The target is a DUF2141 domain-containing protein from Flavobacteriaceae.

Target sequence: MKKIFKVFACLFLFTAIVNAQQISQKSCSAVCLNRTIQLDGSSDKETITVDVSEDTGKMHLNINSKVESGYLTVELYDPKGNKKGNFSIESQSNSSKTKEQVCGQMQKYIEDPIKGKWSVVLVPKKVVGDVSICTSLYDE

Starting minibinder: GERTEYFLESRIRVEGGRAKFVATLIKEGDRTRFKLEQDIEAKEPNPEIERAFERFLRSFRALL

Backbone model:
């Protein structure tokens, strides 16, 4: 049963919808930052920051999460403290007879992002799973 | 300026010899929630359930 729930199933739904035309090249001006956070049942709130410089013209933010048990909330804040997005997912795996895996993906394309520290806040409640944050910053 | 935003949730639940697959897409610009579900017998082996889930997700993406 444990081997039935693999992360790659979430990736099939992640196919870029033609956003390649706005980010048409991996130009030498692009900066790609990837973070993966493993969560076990005792993990607490965690904040991941992304620095956006004055030279950044576009930001692509892709947050993928997998929850095998527990309840996860993910929040995105701009440098002024405004919430720019959130989602919550829960897996109700509760016995050897019930197995459940839930994946959540939030994708944002932001033109002229506010300069400064953006925050991705993870709020797990007894979560076993992981979160992957992929950030691409472009000059224009 | 924000341009495009969406949230995609996918779920597989295996219980009592059955596998239930659910995929939900929420598009900010459309304010639309799009959902697909499938329920199959989950006999054995486990790799076949996993392949069925992959086909389900591929079918859901084709609707988008």
């Amino acid at each position: 049963m444990k081997k039935i729930f693999k992360v790659f199933a979430c990736l099939f739904l992640f196919t870029a919808i033609v956003n390649a035309q706005q980010i048409s090249q991996k130009s030498c001006s692009a900066v790609c930052l990837n973070r993966t956070i493993q969560l076990d049942g005792s993990s607490d709130k965690e904040t991941i920051t992304v620095d956006v410089s004055e030279d950044t013209g576009k930001m692509h933010l892709n947050i993928n999460s997998k929850v095998e048990s527990g309840y996860l909330t993910v929040e995105l804040y701009d440098p002024k403290g405004n919430k720019k997005g959130n989602f919550s997912i829960e897996s109700q795996s509760n016995s050897s007879k019930t197995k459940e895996q839930v994946c959540g993906q939030m994708q944002k394309y932001i033109e002229d992002p506010i300069k400064g520290k953006w925050s991705v806040v993870l709020v797990p409640k007894k979560v076993v799973g992981d979160v992957s944050i992929c950030t691409s910053l472009y000059d224009e | 300026g924000e341009r495009t935003e969406y949230f995609l949730e996918s779920r597989i639940r295996v219980e009592g010899g059955r596998a239930k697959f659910v995929a939900t897409l929420i598009k900010e610009g459309d304010r639309t929630r799009f959902k697909l579900e499938q329920d199959i017998e989950a006999k054995e082996p486990n790799p076949e359930i996993e392949r069925a889930f992959e086909r389900f997700l591929r079918s859901f993406r084709a609707l988008l």

All structures and outcomes here are computed predictions, with no experiment to confirm them.

The first mutant is E9S, in the binder's first strand, where the glutamate rests against the target's I89 and V102. The result is a predicted loss. Serine only grazes target C103 and G104, and is probably too short to cover the two hydrophobic side chains. The starting design remains the current lead.

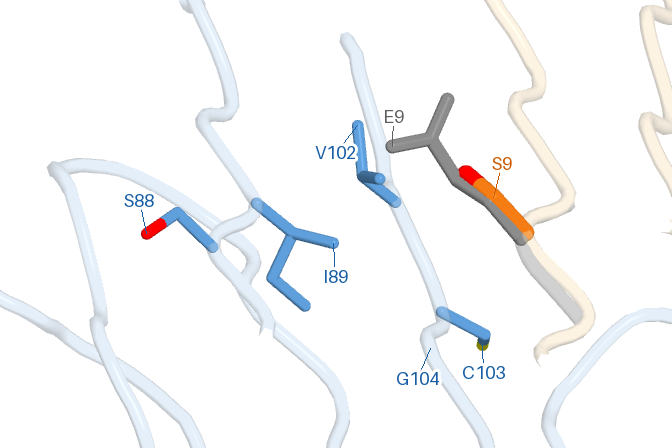
E9S, with the old side chain in gray, the new one in orange, and target residues including I89, V102 and C103 in blue. Throughout, dashed lines are the polar contacts of just the one model drawn; some don't hold up in repeat predictions, and the text doesn't count them.

L57Y changes a leucine in the binder's helix that sits against target A9 and L13. It is predicted to weaken binding. Tyrosine makes only a glancing contact with target A16, suggesting that the larger, more polar ring fits poorly where leucine sat.

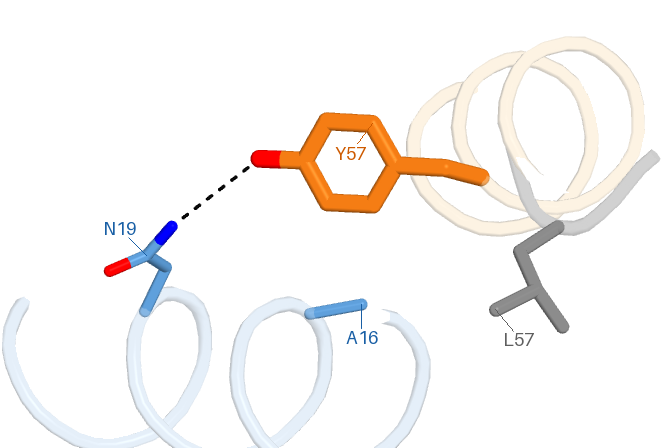
L57Y near target A16 and N19, with the old binder overlaid on the new pose.

Binder R11 forms a salt bridge with target E100, lies against V102 and hydrogen bonds to the backbone of E90. R11D brings a large predicted loss, and the binder can no longer be placed reliably. A likely cause is that aspartate gives up arginine's reach while bringing a negative charge toward target E100.

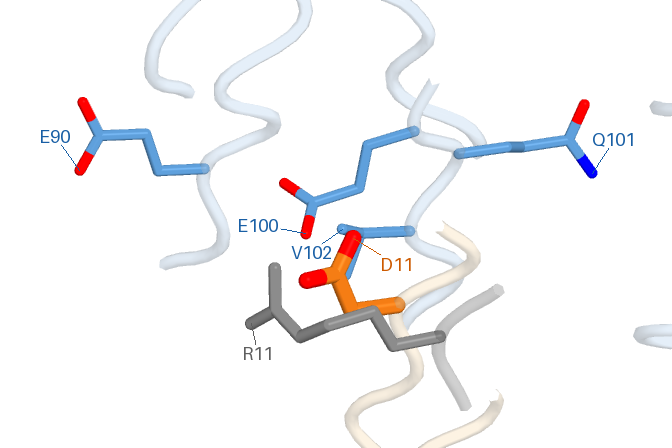
R11D overlaid on the earlier pose, beside target E90, E100 and V102.

R11Q swaps the same arginine, the partner of target E100, for a neutral glutamine. This too is predicted to be very damaging, and the pose is again uncertain. Charge repulsion cannot be the whole explanation, so the position seems to need arginine's positive charge, its length, or both.

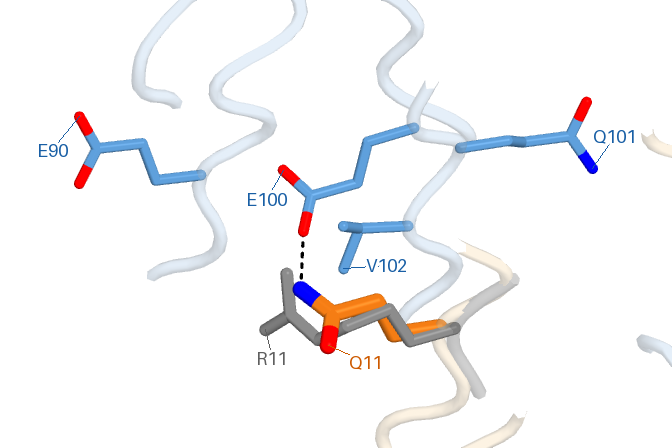
R11Q with target E90, E100, Q101 and V102.

N46D alters a binder loop residue that touches target M1. The mutation is predicted to be tolerated, with no real change, and is not kept. The pose shifts so that the aspartate meets target K6 and binder P45 meets target I4, while binder E15 leaves target T98. These exchanges may roughly cancel.

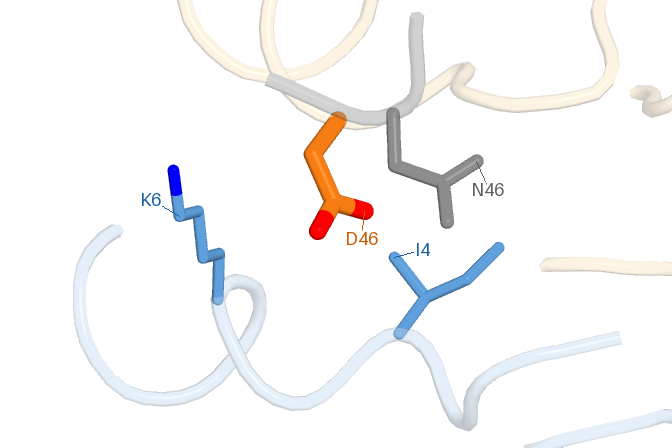
N46D near target I4 and K6, with the old binder overlaid on the new pose.

E9Y returns to the binder glutamate lying over target I89 and V102. It gives a predicted gain and becomes the current lead. Tyrosine contacts the same pair, and binder P45 picks up target F5, although binder R11 loses its hydrogen bond to target E90. An aromatic ring plausibly covers this hydrophobic patch better than a charged glutamate or a small serine.

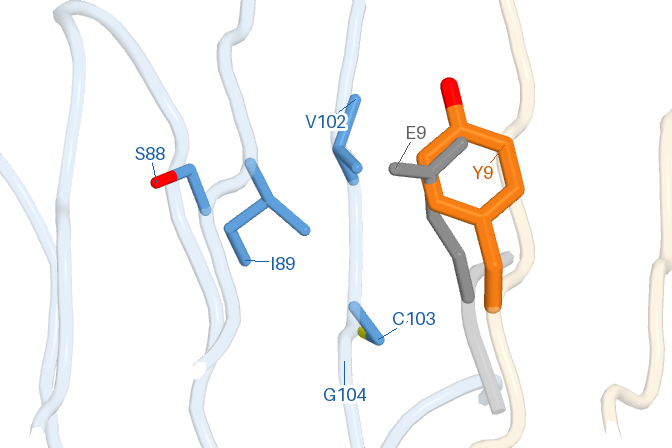
E9Y with target S88, I89, V102, C103 and G104.

In the current lead, R61 of the binder's helix leans on target A16. R61M is predicted to weaken binding sharply. Methionine finds no lasting partner, and binder V14 comes away from target F5. The modest contact that arginine made does not readily explain so large an effect.

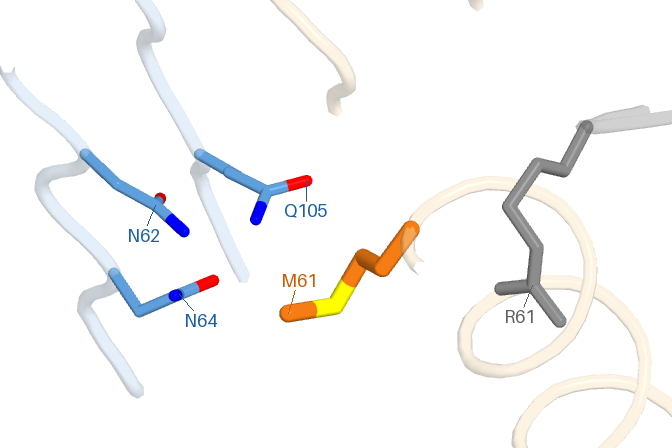
R61M with target N62, N64 and Q105, the old binder overlaid on the new pose.

S59A removes the hydroxyl from a binder helix serine that has no consistent contact with the target. A large predicted loss follows. Alanine has no such contact either, while binder E15 and P45 lose target T98 and F5, respectively. Nothing at the mutated site accounts for the result.

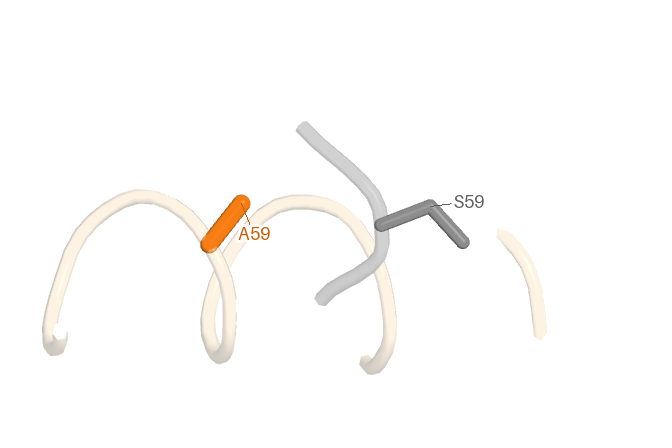
S59A, with the old binder overlaid on the new pose and no target residue close enough to draw.

F7L changes a binder strand residue nestled among target F87, G104, Q105 and M106. The substitution is predicted to be highly damaging. Leucine keeps only F87 and M106, the pose shifts, and binder Y9 trades target V102 for F87. Being hydrophobic is apparently not enough here, and the broad phenyl ring may help hold the strand in place.

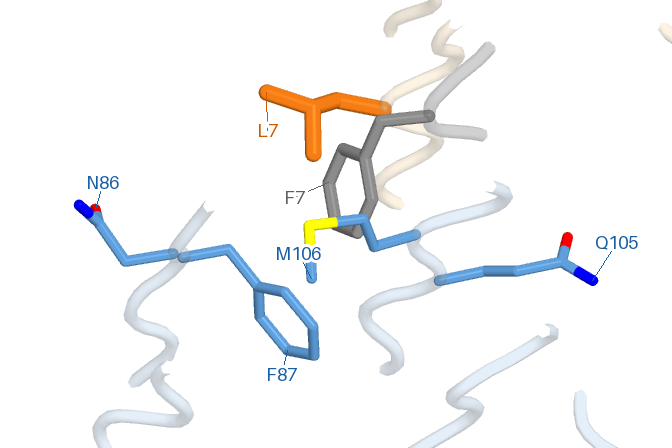
F7L with target F87, Q105 and M106, the old binder overlaid on the new pose.

Y9V puts a small, branched side chain in place of the binder tyrosine covering target I89 and V102. Predicted binding falls steeply, and no dependable pose emerges. Valine generally suits strands, so this result, together with serine's, suggests that position 9 needs reach.

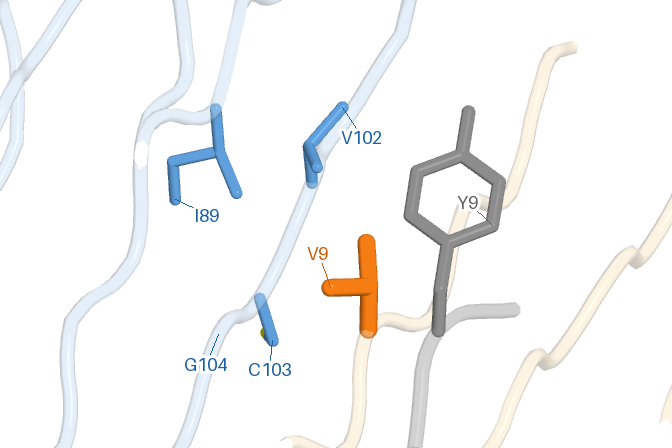
Y9V with target I89, V102, C103 and G104.

E50D shortens a binder helix glutamate that only brushes target K6 and V7 in the current lead. The predicted loss is large, leaving the binder's placement uncertain. The charge is unchanged and the old contacts explain little, though aspartate's lower preference for helices could contribute.

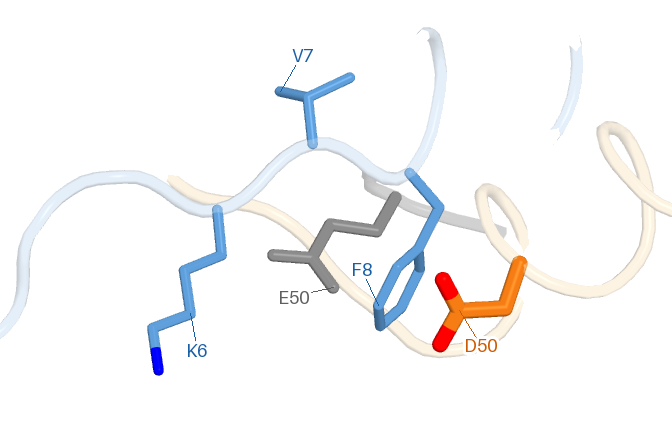
E50D overlaid on the earlier pose, near target K6, V7 and F8.

One helical turn along, binder E54 lightly touches target F12. E54Y is predicted to weaken binding greatly. In a shifted pose, tyrosine merely skims target F14, while binder I12 and V14 lose target F5 and binder E15 loses target T98. The ring seems to gain too little to offset those losses.

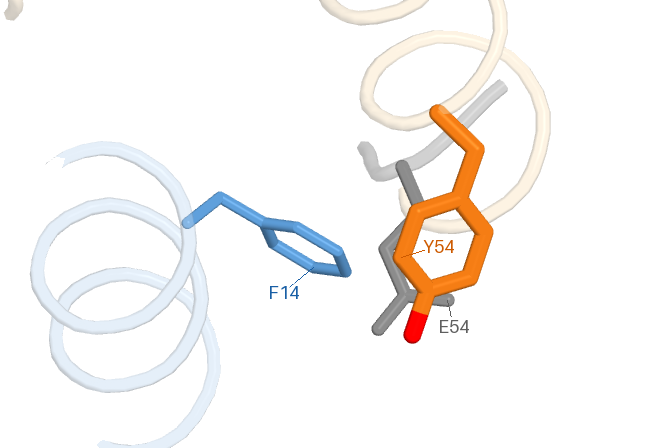
E54Y near target F14, with the old binder overlaid on the new pose.

G1H adds a side chain at the binder's N-terminus, where glycine makes faint contact with target E111. The outcome is a predicted loss. Histidine forms a backbone hydrogen bond with E111, but binder P45 parts from target F5. An extra bond at a flexible chain end may be worth little.

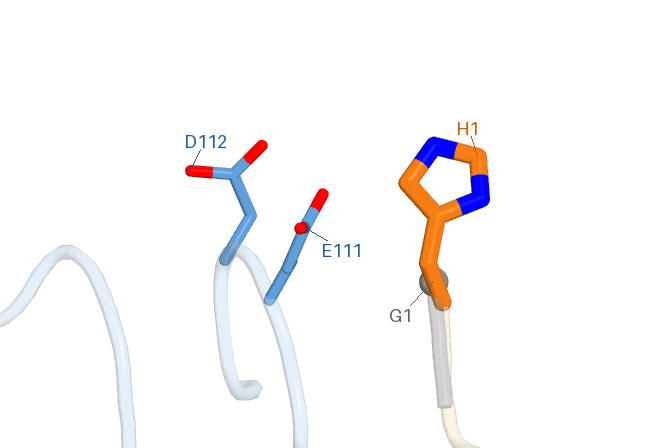
G1H with target E111 and D112.

E50F places an aromatic ring at the binder helix position that grazes target K6 and V7. It is predicted to be damaging. Phenylalanine does settle against target F12, but binder V14 loses target F5, so the new contact may come at the expense of an existing one.

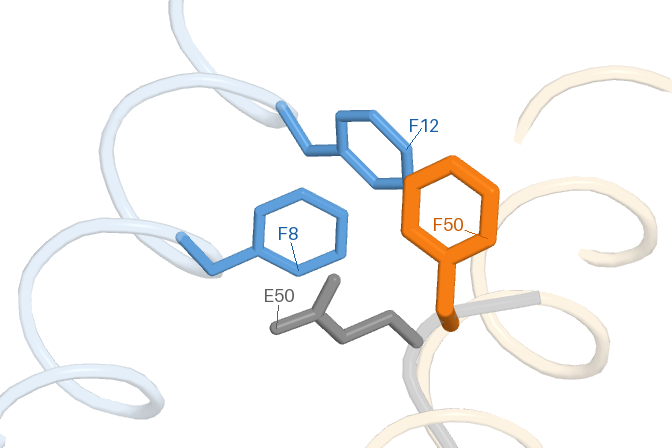
E50F near target F8 and F12, with the old binder overlaid on the new pose.

With E50V, that same glutamate beside target K6 and V7 becomes a valine. This is a large predicted loss. Valine has no stable target contact, the pose moves, and binder V14 and P45 both leave target F5. Like aspartate, valine is short and less at home in a helix, which might explain why both fare worse than phenylalanine.

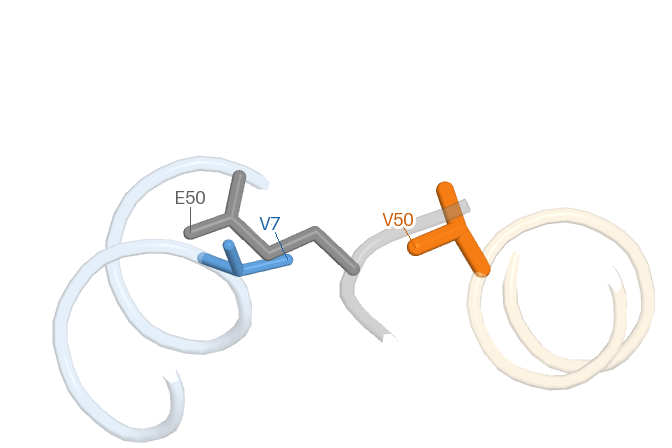
E50V near target V7, with the old binder overlaid on the new pose.

R11E reverses the charge of the binder arginine, which still lies against target E100 and V102 in the current lead. The mutation is predicted to weaken binding severely, and it yields no trustworthy pose. Aspartate, glutamine and glutamate thus all point toward a long, positive side chain next to target E100.

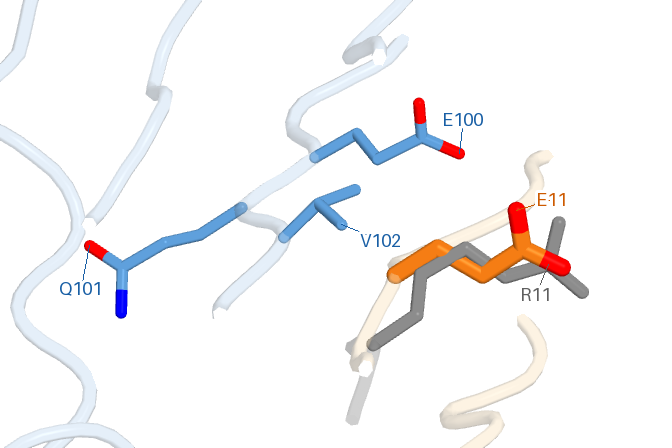
R11E overlaid on the earlier pose, beside target E100, Q101 and V102.

E2K reverses a charge near the start of the binder's strand, where glutamate just reaches target Y109 and I110. The predicted loss is again large. Lysine contacts target E111 and bonds to it through the backbone, but the pose shifts and binder V14, E15 and P45 lose contacts. Rearranging one end of the strand may unsettle the other.

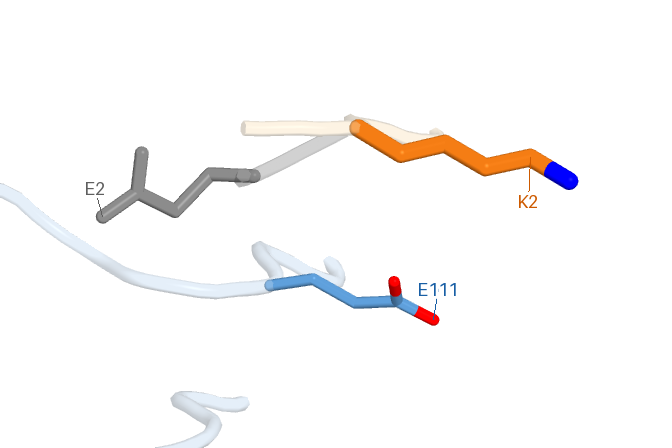
E2K beside target E111, with the old binder overlaid on the new pose.

R13G removes a binder side chain that lies against target T98 and forms a salt bridge with E100. It is predicted to strengthen binding greatly, making E9Y+R13G the current lead. The binder adopts a different pose, with G13 forming a backbone hydrogen bond to target K99.

Much of the strand pairing has slipped by one residue. Target Q107, Q105, C103, Q101 and K99, which paired with binder positions 6, 8, 10, 12 and 14 in the starting design, now pair with 5, 7, 9, 11 and 13. Because side chains alternate along a strand, their partners change too, and binder Y6 now lies on target F87 and M106. Glycine's flexibility, or the removal of a salt bridge that favored the old alignment, may permit this arrangement.

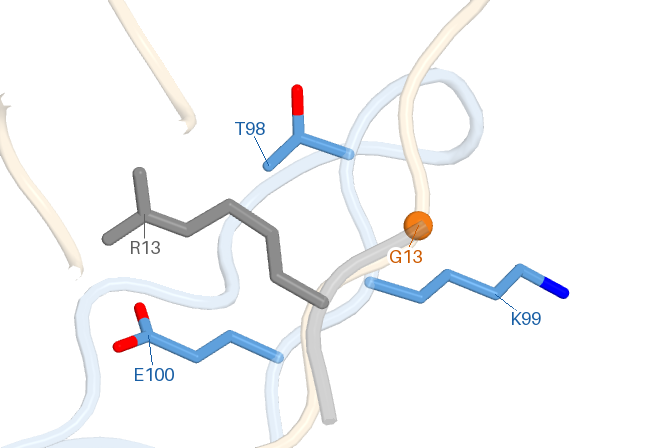
R13G with target T98, K99 and E100.

In the new pose, binder T4 touches target M106 and hydrogen bonds to K108. T4A is predicted to leave binding about the same and is not carried forward. Alanine only brushes target Q107 and K108, and binder E2 and Y6 each give up an interaction. The threonine side chain appears dispensable, perhaps because backbone pairing does most of the work here.

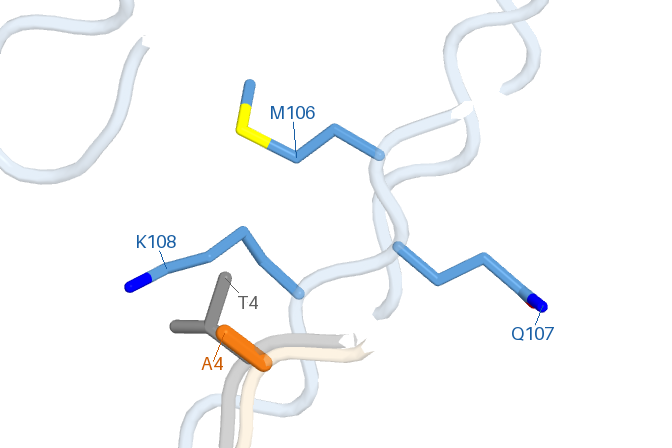
T4A with target M106, Q107 and K108.

The best design overall is E9Y+R13G, with a large predicted gain over the start and a confidently modelled interface.

Final sequence: GERTEYFLYSRIGVEGGRAKFVATLIKEGDRTRFKLEQDIEAKEPNPEIERAFERFLRSFRALL

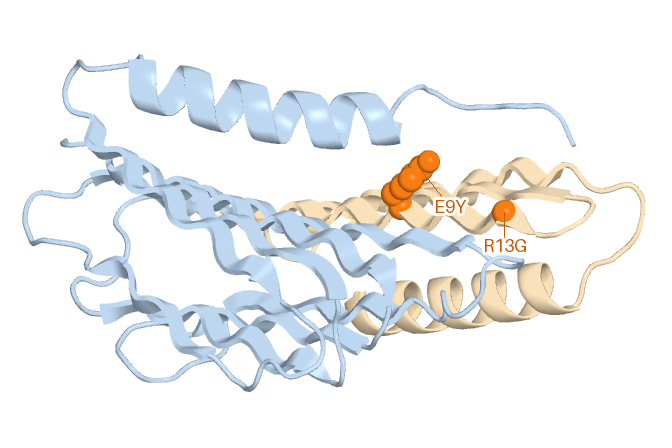
The final complex, with the target in pale blue, the binder in pale orange and the changes E9Y+R13G marked by orange spheres.

For this target, the predictions favor a binder strand that pairs backbone to backbone along target K99 to E111, using the odd binder positions from 1 to 13. Hydrophobic side chains support that pairing, with binder Y6 on target F87 and M106, and binder L63 also on F87. Complementary charges surround it: binder E2 meets target K84 and K108, while binder R55 and R58 meet target E100 and E90, respectively. These side-chain roles come from the final model and were not tested by mutation in that pose.

The clearest preferences are glycine at binder position 13 and tyrosine at 9, while position 4 accepts threonine or alanine. Results from the earlier pose also favor keeping the binder's aromatic F7, positive R11 and acidic E2. They argue against small side chains at 9, acids or glutamine at 11, and the helix substitutions tried at 50, 54, 57, 59 and 61, where even residues with little target contact can be predicted to matter a great deal.